Engineer: The target is the virulence factor membrane-bound polymerase C-terminal domain-containing protein from Variovorax sp.

Target sequence: MLLFQNTVRFAELTTTELTPQNAAYINALAKDMLHFSPEPRVVSQLLDSAVLLGRTDEVAFYSARYKAAFPQAYAQWLKSEKLPRQSLGPLQ

Starting nanobody binder, numbered sequentially: QVQLVESGGGLVQAGGSLRLSCAVSGRTLSKYVIGWFRQAPGKEREFVAGIRWSDGKTYVADSAKGRFTISRDNAKNSVYLQMDSLKPEDTALYYCAATEVSPRLKEFLEDAYDYWGQGTQVTVSS

In silico complex, binder last:
């Protein structure tokens, strides 16, 4: 039961387009999923949502751990230019 | 090609205020975010605040919100960090840095910054 629920939550996390409207939800979901699936896609969604929410302390904390655990994925994430479709507001 | 020179550091009593300046030269700044970072002894360098040159949009670290204000002066090609209600834990070497604007707001991370100043020391005594 719990493993099935986490599989469904992981699919939701990795397939849902991040937007300003769902950023807080996606951030919370990604943090929960780190306990069960600490892998690059989860960390990237956590970081992308934290950036969109302006949570600089979270970005610093999780990016340092991302860099340490998955250095190639971190480098790719750092250079990524893709944002959620509704992401233009925070950049003004 | 972008050069940054910090100034305005010094010794200040806790609860006091200090204004840091960053003179920026070299190229047209409209594509850039200018950021302030700090590094306390024995600690990792951390983001403090940033400003997007084109429209003045600001980003302030959680630890500095309500106390620090970042601003720019287009005429002087300068960025300022106004630091109020200073605490001993604000003691650090403060750096000004620059990076090109990105659609993703990764400007909180030092790894994203291409150009750095030499740093200016801020010491807050109790």
């Amino acid at each position: 039961m719990l493993l099935f629920q986490n599989t469904v939550r992981f699919a939701e996390l990795t397939t849902t387009e991040l937007t300003p409207q769902n950023a807080a939800y996606i951030n919370a979901l990604a943090k929960d999923m780190l306990h069960f699936s600490p892998e690059p896609r989860v960390v990237s969604q956590l970081l992308d949502s934290a950036v969109l929410l302006g949570r600089t302390d979270e970005v610093a904390f999780y990016s340092a751990r991302y860099k340490a655990a998955f250095p190639q994925a971190y480098a790719q994430w750092l250079k990524s230019e893709k944002l959620p479709r509704q992401s233009l507001g925070p950049l003004q | 090609q972008v050069q940054l020179v910090e100034s305005g550091g010094g010794l200040v009593q806790a609860g006091g205020s200090l204004r840091l300046s960053c003179a920026v030269s070299g190229r047209t700044l409209s594509k850039y975010v200018i950021g302030w970072f700090r590094q306390a002894p024995g600690k990792e360098r951390e983001f403090v605040a940033g400003i997007r040159w084109s429209d003045g949009k600001t980003y302030v670290a959680d630890s500095a919100k309500g106390r620090f204000t970042i601003s720019r002066d287009n005429a002087k090609n300068s960025v300022y960090l106004q630091m109020d209600s200073l605490k001993p834990e604000d003691t650090a070497l403060y750096y000004c840095a620059a990076t090109e604007v990105s659609p993703r707001l990764k400007e909180f991370l030092e790894d994203a910054y291409d150009y750095w100043g030499q740093g200016t020391q801020v010491t807050v005594s109790s």

Analyst: All structures and binding outcomes here are computed predictions, not laboratory measurements.

Engineer: The first mutant has histidine in place of Phe108, asparagine in place of Asp111 and valine in place of Ala112, in the binder's CDR3 loop. Phe108 rests on target Gly54, Thr56 and Val59. Asp111 salt-bridges target Lys67, hydrogen-bonds Tyr74 and touches Leu78, which binder Ala112 grazes. Is predicted binding weaker or stronger?

Analyst: Weaker. No reliable pose emerges, so contacts cannot explain it.

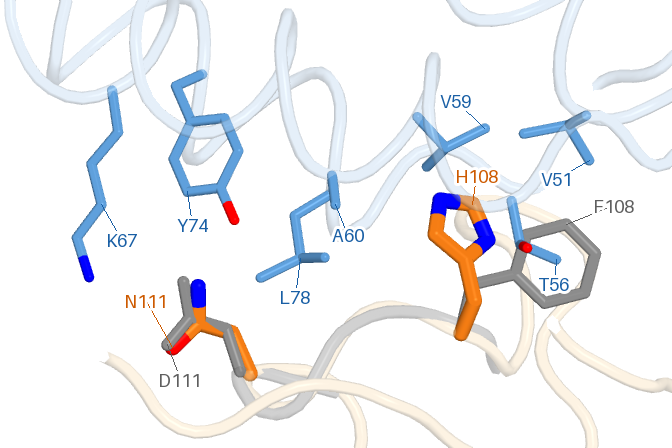
Asn111 and His108 overlaid on the earlier pose near target Thr56 and Lys67, with old side chains gray, new ones orange and target residues blue. Here and below, any dashes link polar atoms that lie close in one sampled model; only those that persist from model to model count as bonds in the text.

Engineer: In CDR3, Leu109 lies against target Val59, Ser63 and Trp77. Is modelled binding tighter or looser with isoleucine in place of Leu109?

Analyst: Tighter, and this becomes the baseline. Isoleucine keeps those partners, while binder Lys106 gains a salt bridge to target Asp48 and binder Phe108 reaches target Val51. Branching nearer the backbone may seat the loop better.

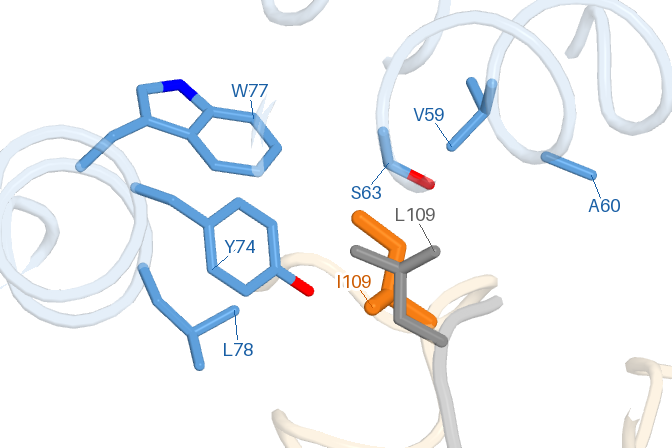
Isoleucine in place of Leu109, beside target Val59, Ser63 and Trp77.

Engineer: What's the verdict on proline in place of Val101, glycine in place of Ser102 and tyrosine in place of Arg104, all in CDR3? Val101 has no lasting contact, Ser102 grazes target Glu81, and Arg104 touches that glutamate and salt-bridges target Asp48.

Analyst: Unfavourable, with weaker predicted binding. Tyrosine meets target Leu52, while proline and glycine find no steady partner. The lost bridge or altered backbone flexibility could be responsible.

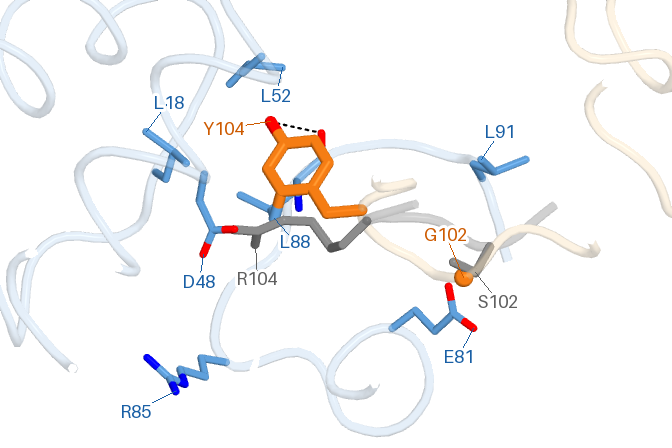
Substituted Tyr104 and Gly102, with target Asp48, Leu52 and Glu81.

Engineer: Rate phenylalanine in place of Arg104 alone, replacing that same partner of target Asp48 and Glu81.

Analyst: Harmful, the prediction suggests. The ring lies along target Ser80 through Pro84, but the salt bridge goes, and binder Phe108 leaves target Val51. The added packing apparently cannot replace arginine.

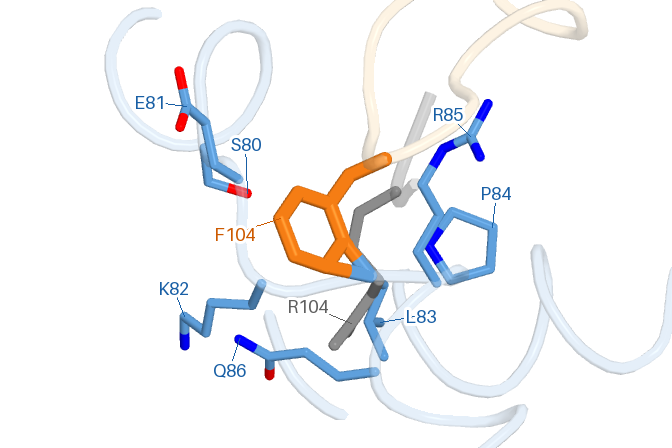
Phenylalanine in place of Arg104, with target Ser80 through Gln86.

Engineer: Would arginine in place of Ser102, phenylalanine in place of Leu105 and tryptophan in place of Phe108 be worth keeping? In CDR3, Ser102 grazes target Glu81, Leu105 grazes target Val51 and Glu81, and Phe108 covers target Val51, Gly54, Thr56 and Val59.

Analyst: No, predicted binding declines. Arginine brushes target Leu78, phenylalanine meets Val51 and Pro90, and tryptophan adds no partners. Binder Phe47 loses target Thr56, and binder Lys106 its salt bridge, perhaps because extra bulk unsettles the fit.

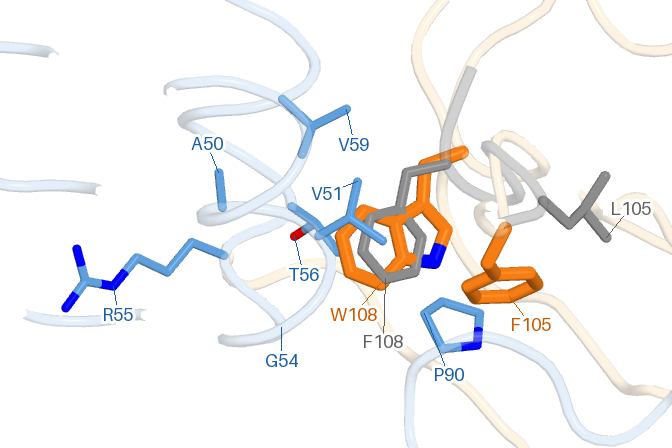
Substituted Trp108 and Phe105, with target Val51, Thr56 and Pro90.

Engineer: Next come isoleucine in place of Pro103 and tyrosine in place of both Leu105 and Lys106, in CDR3. Proline touches target Pro84, leucine grazes Val51 and Glu81, and lysine bridges to Asp48 and rests on Trp77. Weaker or stronger?

Analyst: Weaker, as modelled, with a shifted pose. Isoleucine skims target Leu78 and Lys79, and Tyr105 meets target Leu88. Tyr106 hydrogen-bonds target Asp48 and Trp77, which may not repay the lost charge pairing, though no substitution is isolated.

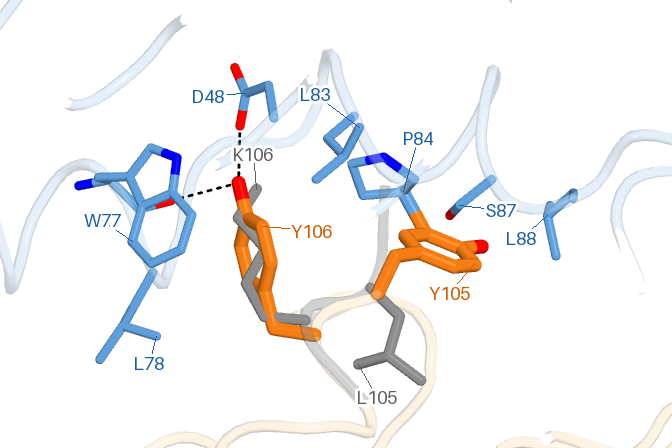
Substituted Tyr106 and Tyr105, with target Asp48, Trp77 and Leu88.

Engineer: Tighter or looser with glutamate in place of Arg104, which pairs with target Asp48 and touches Glu81?

Analyst: Looser, by prediction. The binder shifts, and glutamate only brushes target Val51. The target's acidic residues plausibly repel it.

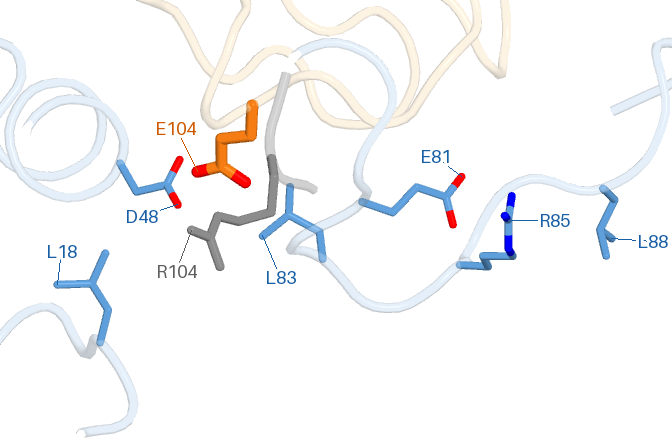
Glutamate in place of Arg104, with target Asp48 and Glu81.

Engineer: What's the verdict on arginine in place of Ala112, which just reaches target Leu78?

Analyst: Unfavourable: computed binding weakens. Arginine leans on that leucine, but binder Lys106 loses its bridge to target Asp48, and binder Ile109 leaves target Ser63. Accommodating the long side chain may disturb the loop.

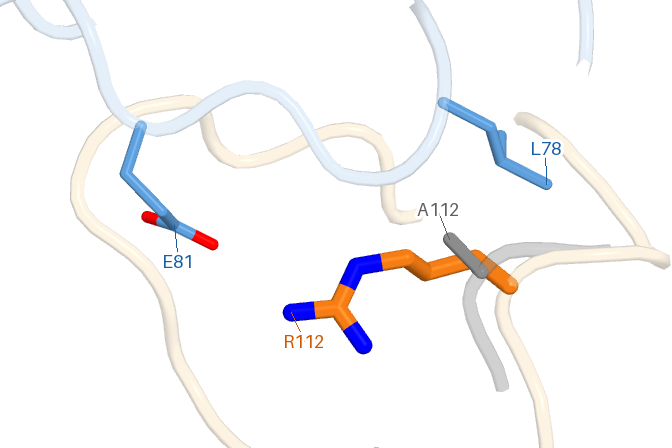
Arginine in place of Ala112, with target Leu78 and Glu81.

Engineer: Rate alanine in place of Val101 with arginine in place of both Pro103 and Lys106. Valine lacks a steady partner, proline touches target Pro84, and lysine engages Asp48 and Trp77.

Analyst: Beneficial, the prediction suggests, and all three enter the baseline. Arg106 keeps lysine's partners, hydrogen-bonds the backbone of target Trp77 and touches Leu78. Ala101 stays free, and Arg103 skims target Leu78 and Ser80. Binder Leu105 also settles onto target Asp48 and Val51. The broad charged head of Arg106 may help by linking acid and backbone, but this mutant cannot assign credit.

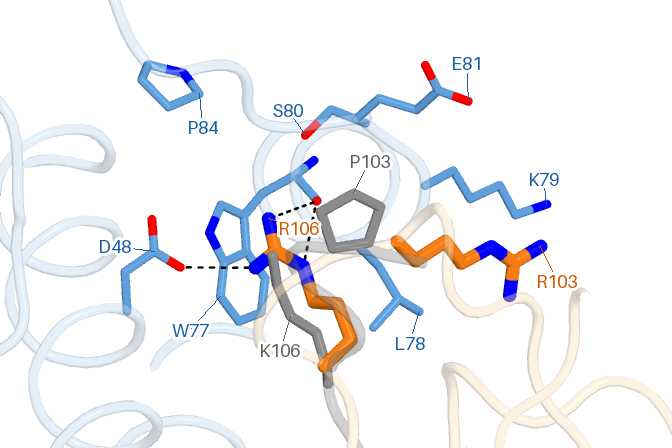
Substituted Arg106 and Arg103, with target Asp48, Trp77 and Leu78.

Engineer: Would lysine in place of Arg106, histidine in place of Phe108 and leucine in place of Ile109 be worth adopting? Arginine holds target Asp48, Trp77 and Leu78, phenylalanine covers Val51, Gly54, Thr56 and Val59, and isoleucine touches Val59 and Trp77.

Analyst: No, predicted binding falls sharply. Leucine adds target Ser63, but lysine loses Asp48 and histidine retains only Thr56. The binder's framework residues Phe47, Ala61 and Asp62 lose contacts with that threonine. Several anchors seem to weaken together.

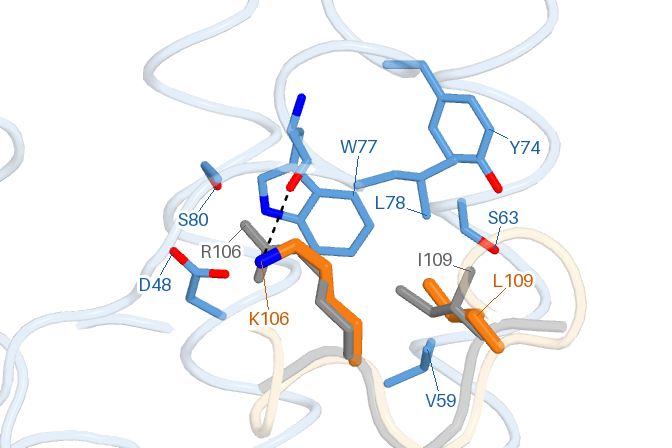
Substituted Lys106 and Leu109, with target Asp48, Val59 and Trp77.

Engineer: Now take lysine in place of both Arg104 and Arg106, with leucine in place of Ile109. Arg104 now only grazes target Lys82 and Pro84, and the others sit as just described. Weaker or stronger?

Analyst: Much weaker, as modelled, and the pose moves. Lys104 brushes target Leu83, Leu109 adds target Ser63, and Lys106 bonds to the backbone of target Trp77 and Ser80 but loses Asp48. Both steep declines share Lys106 and Leu109, which casts suspicion on that pair.

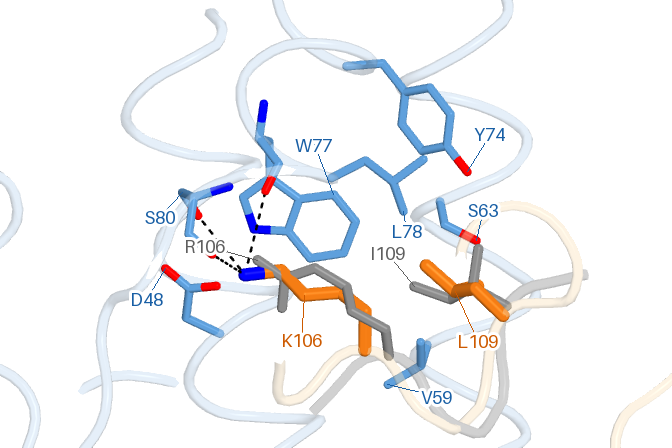
Substituted Lys106 and Leu109, with target Asp48, Ser63 and Ser80.

Engineer: Binder Leu105 now nestles against target Asp48, Val51 and Leu52. Tighter or looser with arginine in place of Leu105?

Analyst: Looser, by prediction. Arginine keeps only target Val51, and binder Asp111 stops leaning on target Tyr74. Despite the nearby acid, this spot seems to prefer leucine's compact, nonpolar shape.

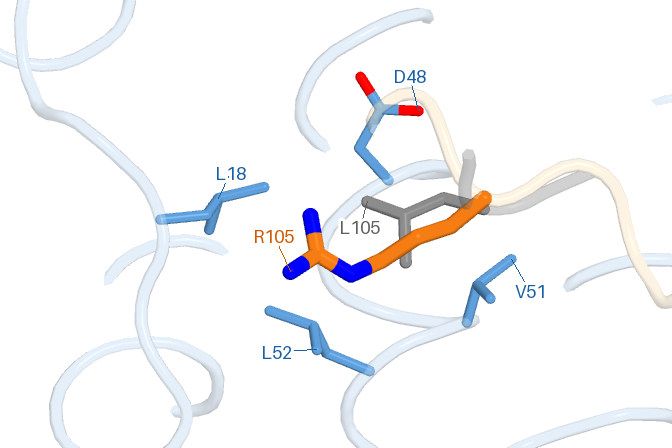
Arginine in place of Leu105, with target Asp48, Val51 and Leu52.

Engineer: What's the verdict on histidine in place of Arg103, which skims target Leu78 and Ser80?

Analyst: Neutral. Predicted binding is about the same, so the baseline stays. Histidine touches target Glu81, and binder Asp62 gains hydrogen bonds to the target backbone, while binder Ala112 leaves target Leu78. This peripheral position seems to tolerate either residue.

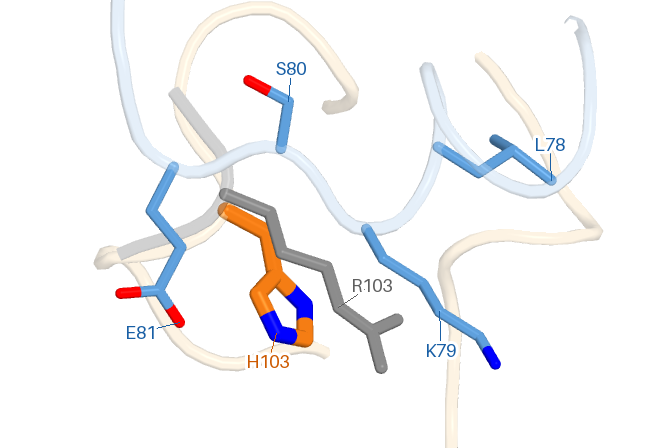
Histidine in place of Arg103, with target Leu78 through Glu81.

Engineer: Rate glutamine in place of Glu107, a CDR3 residue in glancing contact with target Val51.

Analyst: Beneficial in the prediction, so it joins the baseline. Glutamine's own contact is just as faint, but binder Asp62 gains hydrogen bonds to the backbone of target Thr56 and Asp57. Local contacts don't explain the gain, though removing a negative charge may suit this acidic region.

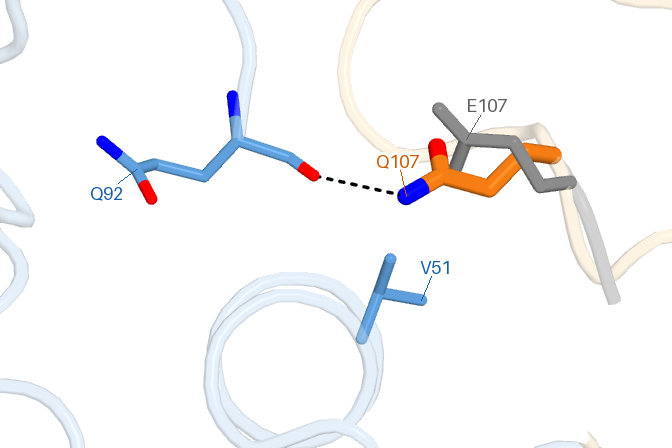
Glutamine in place of Glu107, with target Val51 and Gln92.

Engineer: Would threonine in place of Arg52, glycine in place of Lys57 and methionine in place of Ala101 be worth keeping? The first two, in CDR2, touch target Leu91 and Gln92 respectively, while alanine has no steady partner.

Analyst: No, computed binding declines. Both CDR2 positions disengage, methionine brushes target Leu83, and the pose shifts. Releasing the target's tail may be the cost.

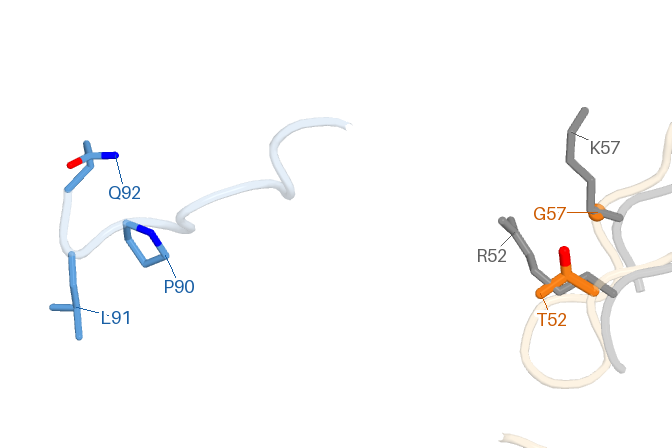
Substituted Thr52 and Gly57, with target Pro90, Leu91 and Gln92.

Engineer: Binder Arg106 bridges to target Asp48, hydrogen-bonds Ser80 and the Trp77 backbone, and rests on Trp77 and Leu78. Weaker or stronger with lysine in place of Arg106 alone?

Analyst: Weaker, as modelled. Lysine keeps everything except the bond to target Ser80. Charge alone seems insufficient, and arginine's additional hydrogen-bond donors probably matter.

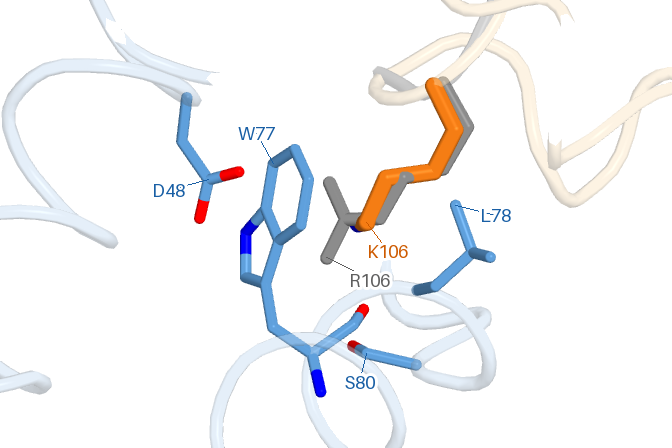
Lysine in place of Arg106, with target Asp48, Trp77 and Ser80.

Engineer: Tighter or looser with leucine in place of Arg104, which now lies against target Leu83 and Leu91?

Analyst: Looser, by prediction. Leucine merely brushes target Val51, although binder Arg103 gains a bond to the backbone of target Leu78. Arginine's reach and charge may help even without a salt bridge.

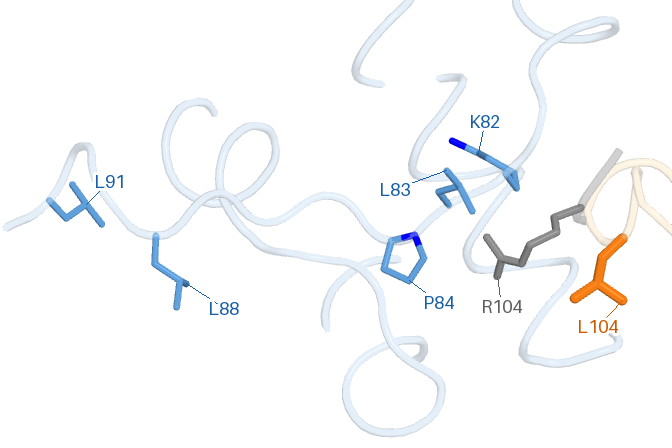
Leucine in place of Arg104, with target Leu83 and Leu91.

Engineer: What's the verdict on glycine in place of Arg52 alone, the CDR2 neighbour of target Leu91?

Analyst: Unfavourable, with weaker binding expected. That contact disappears while the others hold, suggesting it contributes, though glycine might also loosen the loop.

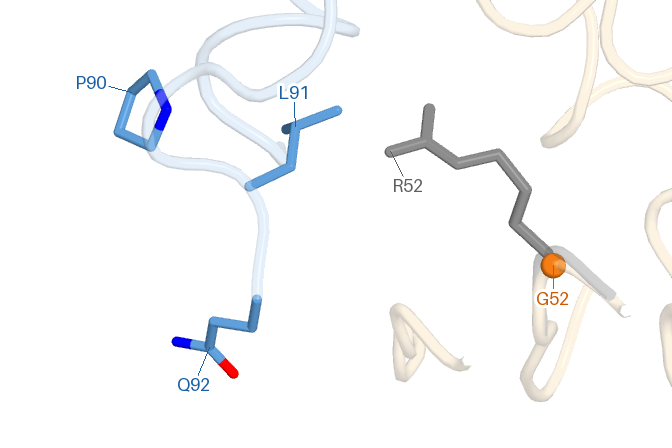
Glycine in place of Arg52, with target Pro90 through Gln92.

Engineer: Rate tryptophan in place of Tyr59, lysine in place of Arg103 and methionine in place of Leu105. The CDR2 tyrosine grazes target Leu91 and Gln92, arginine now lacks a steady partner, and leucine touches target Asp48, Val51 and Leu52.

Analyst: Harmful, the prediction suggests. Tryptophan makes no lasting contact, lysine skims target Glu81, and methionine keeps leucine's partners. These small contact changes leave the decline unexplained.

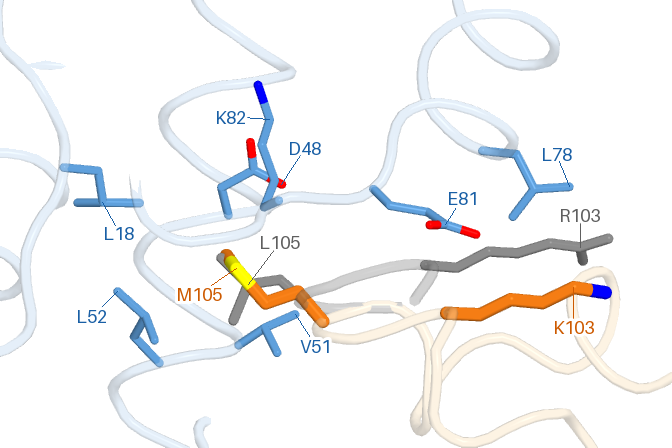
Substituted Met105 and Lys103, with target Val51, Leu52 and Glu81.

Engineer: Which design comes out best overall?

Analyst: The baseline carrying Ala101, Arg103, Arg106, Gln107 and Ile109. It is predicted to bind far better than the start, with a confidently modelled interface.

Its sequence: QVQLVESGGGLVQAGGSLRLSCAVSGRTLSKYVIGWFRQAPGKEREFVAGIRWSDGKTYVADSAKGRFTISRDNAKNSVYLQMDSLKPEDTALYYCAATEASRRLRQFIEDAYDYWGQGTQVTVSS

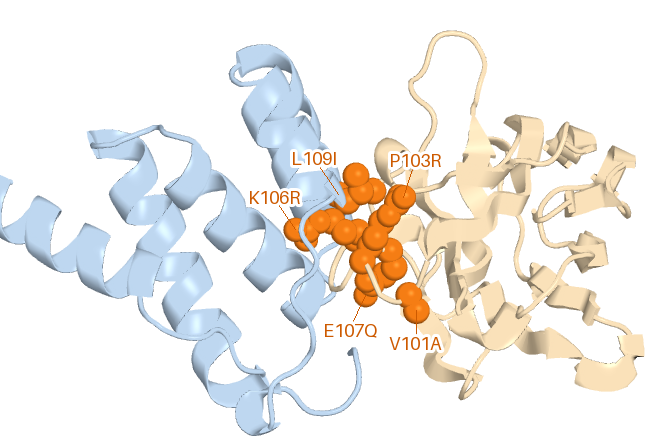
The final complex, with the target pale blue, the binder pale orange and side chains differing from the start as orange spheres.

Engineer: What does this target want from a binder?

Analyst: The predictions favour a CDR3 that combines charged anchors with closely fitted nonpolar side chains. Arginine beats lysine at binder position 106, linking target Asp48 with Trp77, Leu78 and Ser80. Isoleucine beats leucine at 109, against target Val59 and Trp77, and leucine suits 105, against target Val51 and Leu52. Position 107 does better with glutamine than glutamate, and 104 favours arginine although its partners vary.

Binder Phe108 covers the target patch around Thr56 and Val59, and binder Asp111 pairs with target Lys67 and Tyr74, though neither is substituted alone. Beyond CDR3, binder Arg52 holds target Leu91, and framework Phe47, Ala61 and Asp62 gather at target Thr56.

The predictions argue against acidic, aromatic or leucine side chains at binder position 104, arginine at 105 or 112, glycine at 52, and especially combinations that restore both Lys106 and Leu109.